Designing a minibinder against a portal protein

The target is a portal protein, or possibly a single domain of one. Its binding site combines an exposed strand edge with neighbouring helices and a loop.

Target sequence: MISSLYKFLNNNPLLVQLIGQNRVFPIFTTDTSKPSLVYNAKSLKAEVSTYEILFSINIIWTNFDTILQIEKILNQLLHFADSSIFCNLDNYIFNSLNAGGTSCIYNPQDKRYEYTINYKITYKEN

Starting minibinder, 92 residues: GHLYVNLNDFNLALQQILTVAEKSAKEKGVPPSEKIKVSKREVRKVARELARKVAKEEGDETEARVNKIFNMLAKAFMKKIKALGEYELIDD

Modelled complex:
Amino acid sequence: MISSLYKFLNNNPLLVQLIGQNRVFPIFTTDTSKPSLVYNAKSLKAEVSTYEILFSINIIWTNFDTILQIEKILNQLLHFADSSIFCNLDNYIFNSLNAGGTSCIYNPQDKRYEYTINYKITYKEN
Amino acid sequence: GHLYVNLNDFNLALQQILTVAEKSAKEKGVPPSEKIKVSKREVRKVARELARKVAKEEGDETEARVNKIFNMLAKAFMKKIKALGEYELIDD
């Protein structure tokens, strides 16, 4: 599931138009010349056929207005707000919603904001 | 029950709805500080088009099935548009 979300985001036209191609990274990145989206995932529940993960996206950039534009796109893509709709992605069917707990810190050493958005992903394999 | 829809199809349909609203706001000179008005009629139009596609993919194009999918999709689009915060649904 995580690799499918990674590929979906890296190839998404709305994100690519704003931040360029291949700007979504697992865990960390060394390329600071453009906005970066760094993700991590945490298992929330281990049920028989249905999985629940917390998919956290950390937006790293110098311009806060650009970060807010990226957040708008991410919510448009990943905040469904209706638990009755499931989407097909690769071998999975899933629902996603913004789980709250959005946070922002300023990293003075790197002179960049770090803006974290949390998505609760509920999925199963087809 | 649950409705299953292709992720790209759902996102393209939503983008069509929002693009129409954004073009209208730009043409009318609506300032960026104001919420962009989204027509419920446009949401229903796009939801019905997608509902027919989903019904065809399911193999059941009866009016009863198309209308059920339409109602679920229209509700889902309206909930999502409200949740995005920059938009306001209007009756027209």

The binder's first strand pairs with target S84, F86 and N88 through backbone hydrogen bonds. Its first helix rests on a largely hydrophobic patch, and its third lies along the target's surface from N75 to I85. All structures, and all verdicts on whether a swap strengthens, weakens or maintains binding, come from computation rather than measurement.

1. What do H2Y and A83S do together? Binder H2, in the opening loop, lies against target F86, while A83 in the third helix grazes target H79 and A81. The predicted effect is positive, and this variant becomes the running best. Y2 covers target S84 as well as F86, while the new serine remains peripheral. The larger ring may be what helps, but neither swap is tested alone. The gain comes even though binder F10 leaves target I85 and binder K79 loses its salt bridge to target D82.

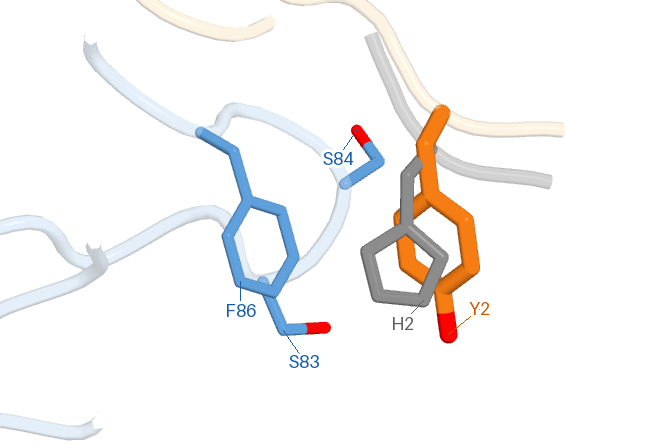
H2Y near target S83, S84 and F86, with the old side chain gray, the new one orange and target residues blue. The close-ups each come from a single predicted structure, whose polar contacts are dashed; the description keeps to bonds found in a majority of the models.

2. How does Q15N fare? Binder Q15, in the first helix, rests against target L14. The predicted effect is neutral, so the running best stands. Asparagine still reaches that leucine, which suggests the contact tolerates a shorter amide side chain.

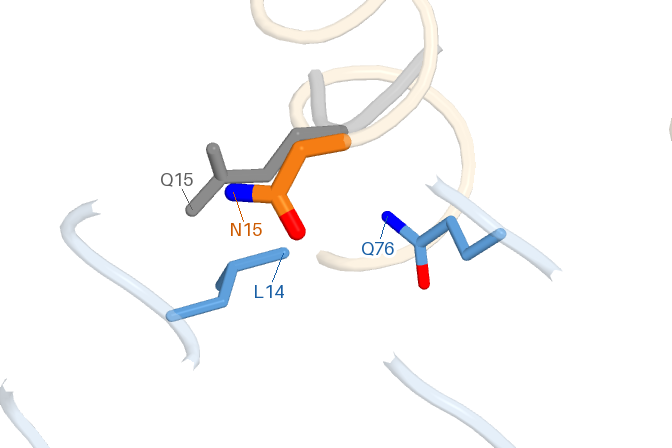
Q15N with target L14 and Q76.

3. What comes of pairing N8Q with E86K? Binder N8, in the first helix, brushes target F8, and binder E86, in a loop, forms a salt bridge with target K72. Here the predicted effect is negative, and both swaps are dropped. Q8 is as marginal as before, but K86 has no stable partner. Putting a positive charge near the target's lysine is a plausible cause, though N8Q may contribute.

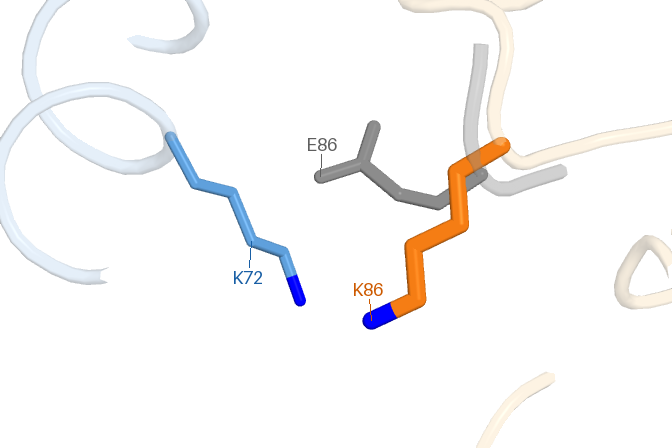
E86K with target K72.

4. What about L3Y with N6S? Both sit in the binder's strand, where L3 makes backbone hydrogen bonds to target S84 and F86 and leans on I85, and N6 just reaches target N88. The predicted effect is strongly negative, so the variant is discarded. It cannot be placed reliably on the target, leaving no contacts to interpret. A bulky tyrosine might disturb the strand pairing, but the two swaps cannot be separated.

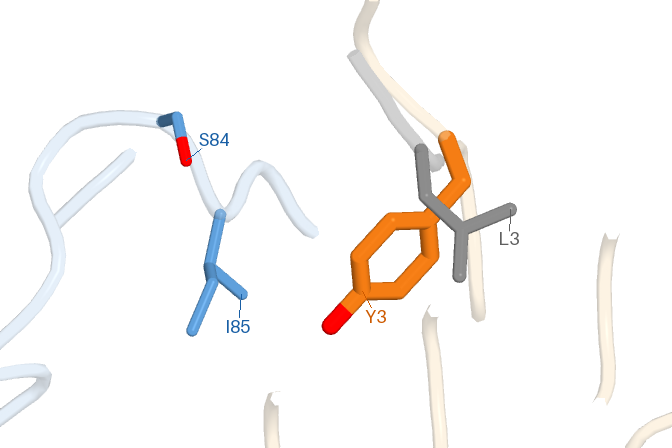
L3Y with target S84 and I85.

5. How does the design respond to V5F and L7A? Binder V5 pairs through its backbone with target F86 and N88. L7, at the start of the first helix, also bonds to the backbone of N88 and nestles among target F8, F80, C87, L89 and F94. This variant has a strongly negative predicted effect and is set aside, with no trustworthy binding arrangement emerging. Alanine could leave the hydrophobic pocket underfilled, phenylalanine could crowd the paired strands, or both.

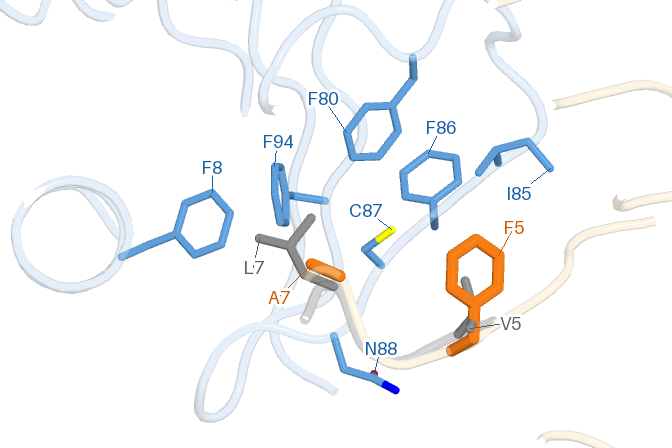
L7A and V5F with target F8, F80, I85, F86, C87, N88 and F94.

6. What happens with K80Q and E86S? Binder K80, in the third helix, hydrogen-bonds to the backbone of target N75, Q76 and H79 and lies against the last two, while E86 pairs with target K72. Together the swaps have a neutral predicted effect, and neither is kept. Q80 bonds to the backbone of target Q76, H79 and A81, and S86 hardly reaches K72. Binder L14 and Q15 gain contacts with target Q76, and the K79 salt bridge returns. The bridge to K72 thus seems dispensable, at least when other contacts can compensate.

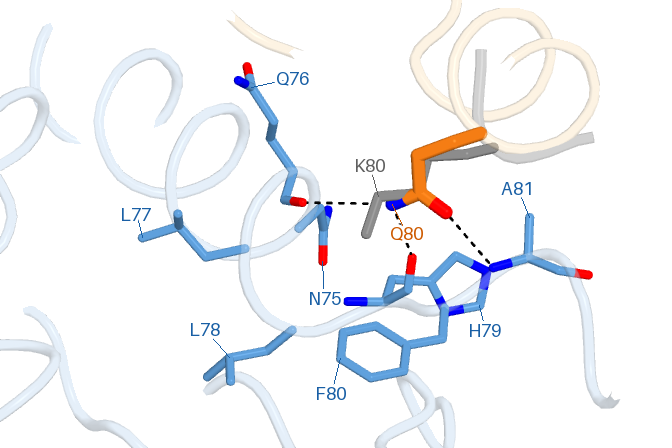
K80Q with the target stretch from N75 to A81.

7. What does L7F do alone? Binder L7 occupies the pocket lined by target F8, F80, C87, L89 and F94. Its predicted effect is positive, making this the new running best. F7 keeps all those neighbours and the backbone bond to N88, and its larger ring probably fills the aromatic-rich pocket more fully. Binder F10 also shifts from target F80 to C87, and binder K79 regains its bridge to target D82.

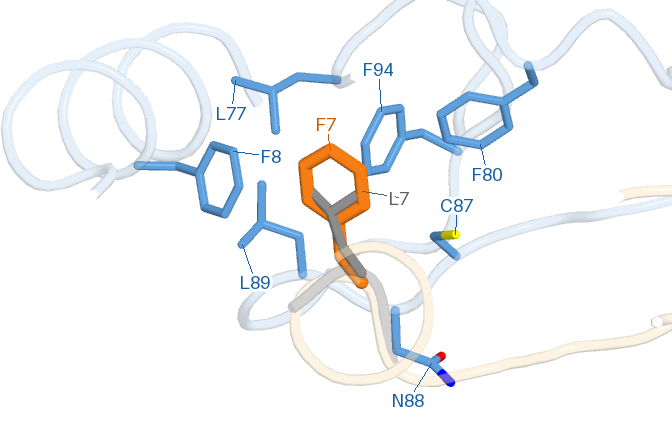
L7F among target F8, L77, F80, C87, N88, L89 and F94.

8. How does K79W compare? Binder K79, in the third helix, lies against target A81 and D82 and forms a salt bridge with the aspartate. The predicted effect is negative, and lysine stays. Tryptophan only skims those two residues, and binder F10 moves from target C87 back to F80. An uncharged ring seems a poor partner for this acidic loop position.

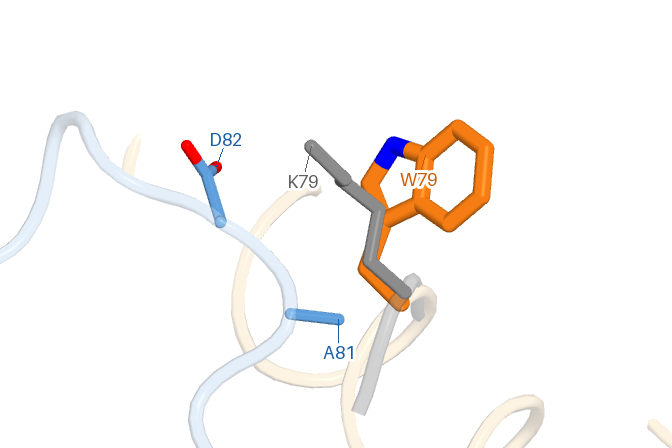
K79W with target A81 and D82.

9. What follows from G1P with F7L? Binder G1, at the chain's tip, grazes target S84, and F7 sits in the hydrophobic pocket. The pair gives a negative predicted effect and is not carried forward. P1 remains marginal and L7 keeps the same neighbours, but binder F10 trades target C87 for F80 and the K79 salt bridge disappears. This mirrors variant 7 in reverse, so losing the ring is the likelier cause, although proline is not tested separately.

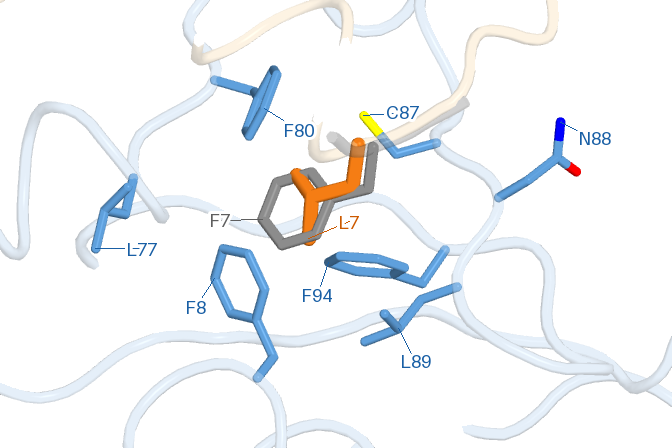
F7L among target F8, L77, F80, C87, N88, L89 and F94.

10. Where do L14K and A76L lead? Binder L14, in the first helix, touches target Q76, and binder A76, in the third, sits against target D82 and I85. The predicted effect is strongly negative, leaving the running best in place. K14 bonds to the backbone of Q76 and L76 keeps alanine's partners, but binder L3 loses target I85 and binder L84 loses target N75. Leucine may wedge a close fit apart, or lysine may spoil nonpolar packing; either swap could be responsible.

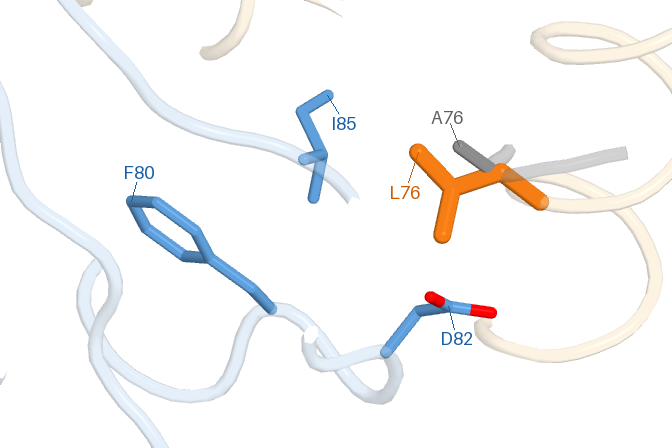
A76L with target F80, D82 and I85.

11. What is the result of Y4I? Binder Y4, in the strand, lies across target F86 and I93. The predicted effect is positive, and the variant takes over as the running best. I4 touches only I93, so added contact does not explain the gain. Isoleucine's branched side chain favors strand geometry and may steady the pairing.

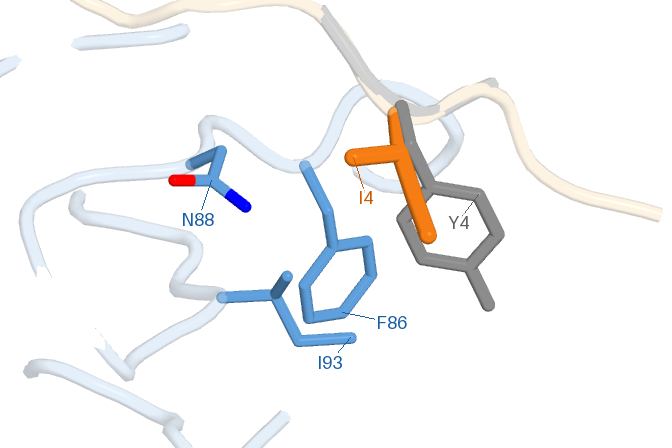
Y4I with target F86, N88 and I93.

12. Does F10Y change anything? Binder F10, in the first helix, rests on target I85 and C87. With a neutral predicted effect, the swap is not adopted. Tyrosine keeps both contacts, though binder N11 slips off target L77. The shared ring appears to do the work, with no net benefit from the hydroxyl.

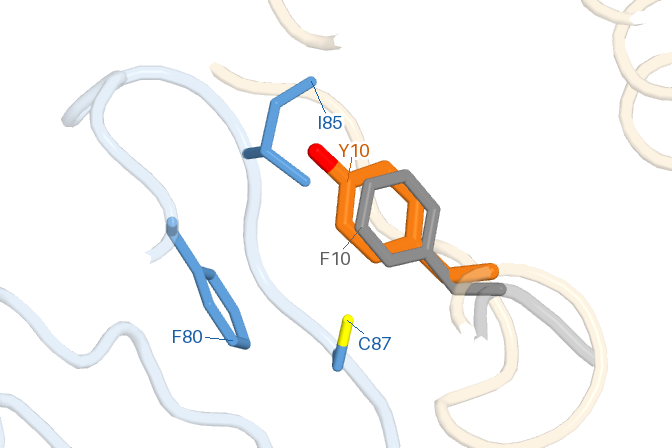
F10Y with target F80, I85 and C87.

13. How does N6P turn out? Binder N6, at the end of the strand, only brushes target N88. The predicted effect is neutral, and asparagine is retained. Proline is equally peripheral, and binder N11 again loses target L77. This tolerance hints that L3Y was the more damaging swap in variant 4, without proving it.

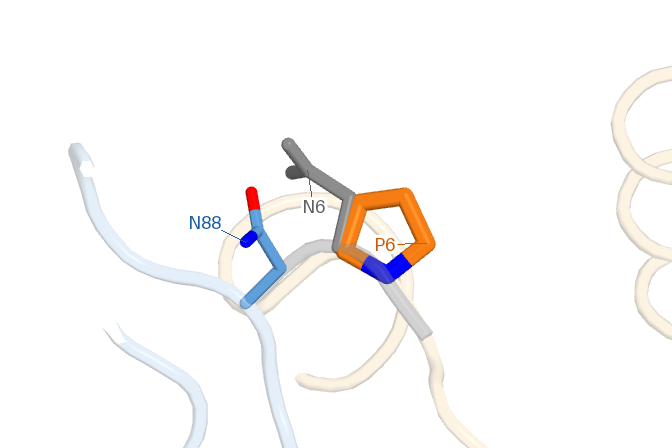
N6P with target N88.

14. What does E57R bring? Binder E57, in the second helix, has no lasting contact with the target. The charge reversal has a neutral predicted effect, so the running best is unchanged. Arginine finds no steady partner either, presumably because the position is away from the interface.

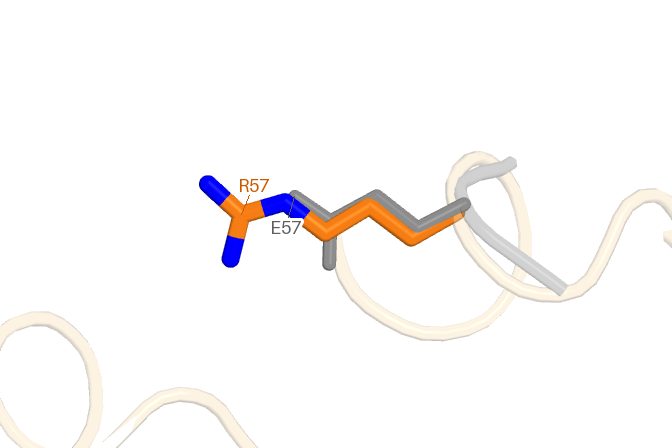
E57R, with no target residue close enough to be drawn.

15. And G1S? Binder G1 makes only glancing contact with target S84. For this swap the predicted effect is neutral, and glycine stays. Serine is just as loosely engaged, suggesting that the chain's tip contributes little.

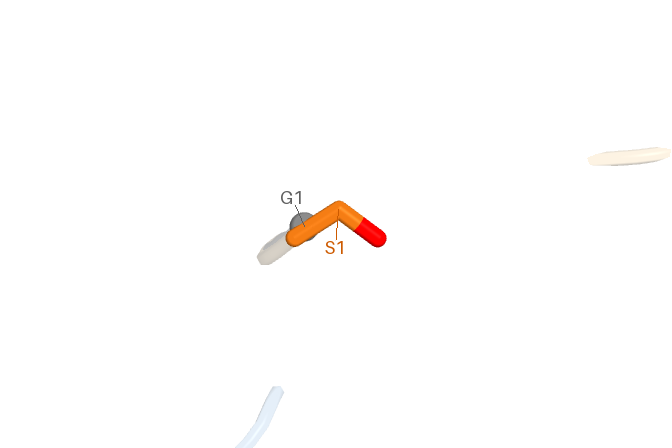
G1S, with no target residue near enough to show.

16. What happens with K79Y? Binder K79 lies against target D82 and pairs with its charge. The predicted effect is negative, and the swap is rejected. Tyrosine still touches D82 but cannot form a salt bridge. Binder A76 loses that aspartate too, and binder F10 leaves target I85 and C87 for F80. As with tryptophan, the cost probably reflects both the lost charge and disturbed packing nearby.

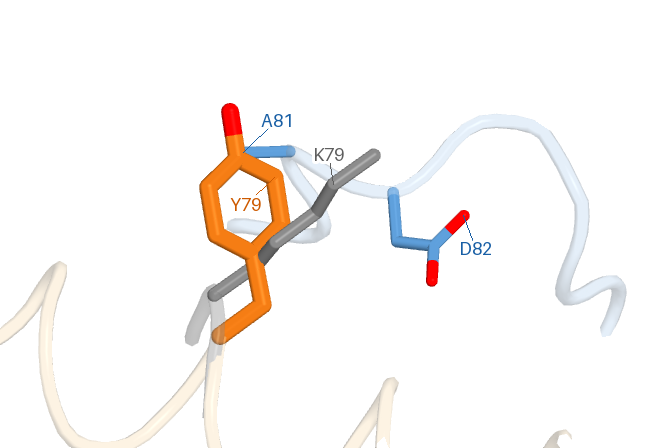
K79Y with target A81 and D82.

The overall best design is variant 11, carrying H2Y, Y4I, L7F and A83S. Its modelled interface is confident, and the predicted effect relative to the start is strongly positive.

Final sequence: GYLIVNFNDFNLALQQILTVAEKSAKEKGVPPSEKIKVSKREVRKVARELARKVAKEEGDETEARVNKIFNMLAKAFMKKIKSLGEYELIDD

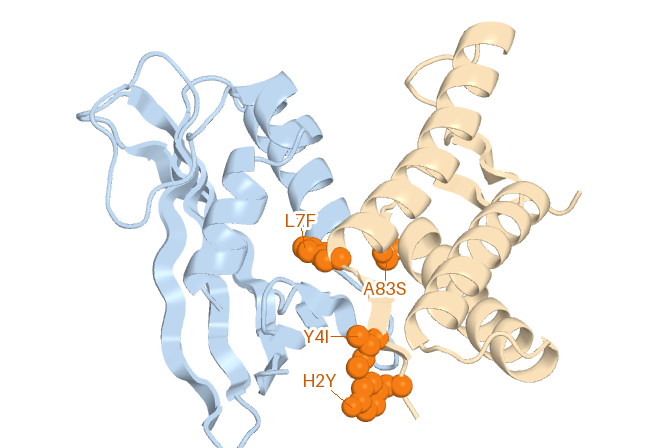
The final complex, with the target pale blue, the binder pale orange and side chains that differ from the start as orange spheres.

What does this target want from a binder? The predictions favor a strand whose L3 and V5 pair with the backbone of target S84, F86 and N88, with isoleucine at binder position 4 against target I93. They favor phenylalanine over leucine at position 7, in the pocket of target F8, F80, C87, L89 and F94, and an aromatic ring at position 10 over target I85 and C87. Lysine at 79 suits target D82, while lysine or glutamine at 80 can bond to the backbone around target Q76 and H79. Tyrosine at 2 may help, though it was only tested alongside A83S.

The predictions disfavor aromatic replacements for binder K79. With less certainty, because these swaps came in pairs, they also disfavor bulky residues at binder positions 3, 5 and 76, alanine at 7, and lysine at 14 or at 86, opposite target K72.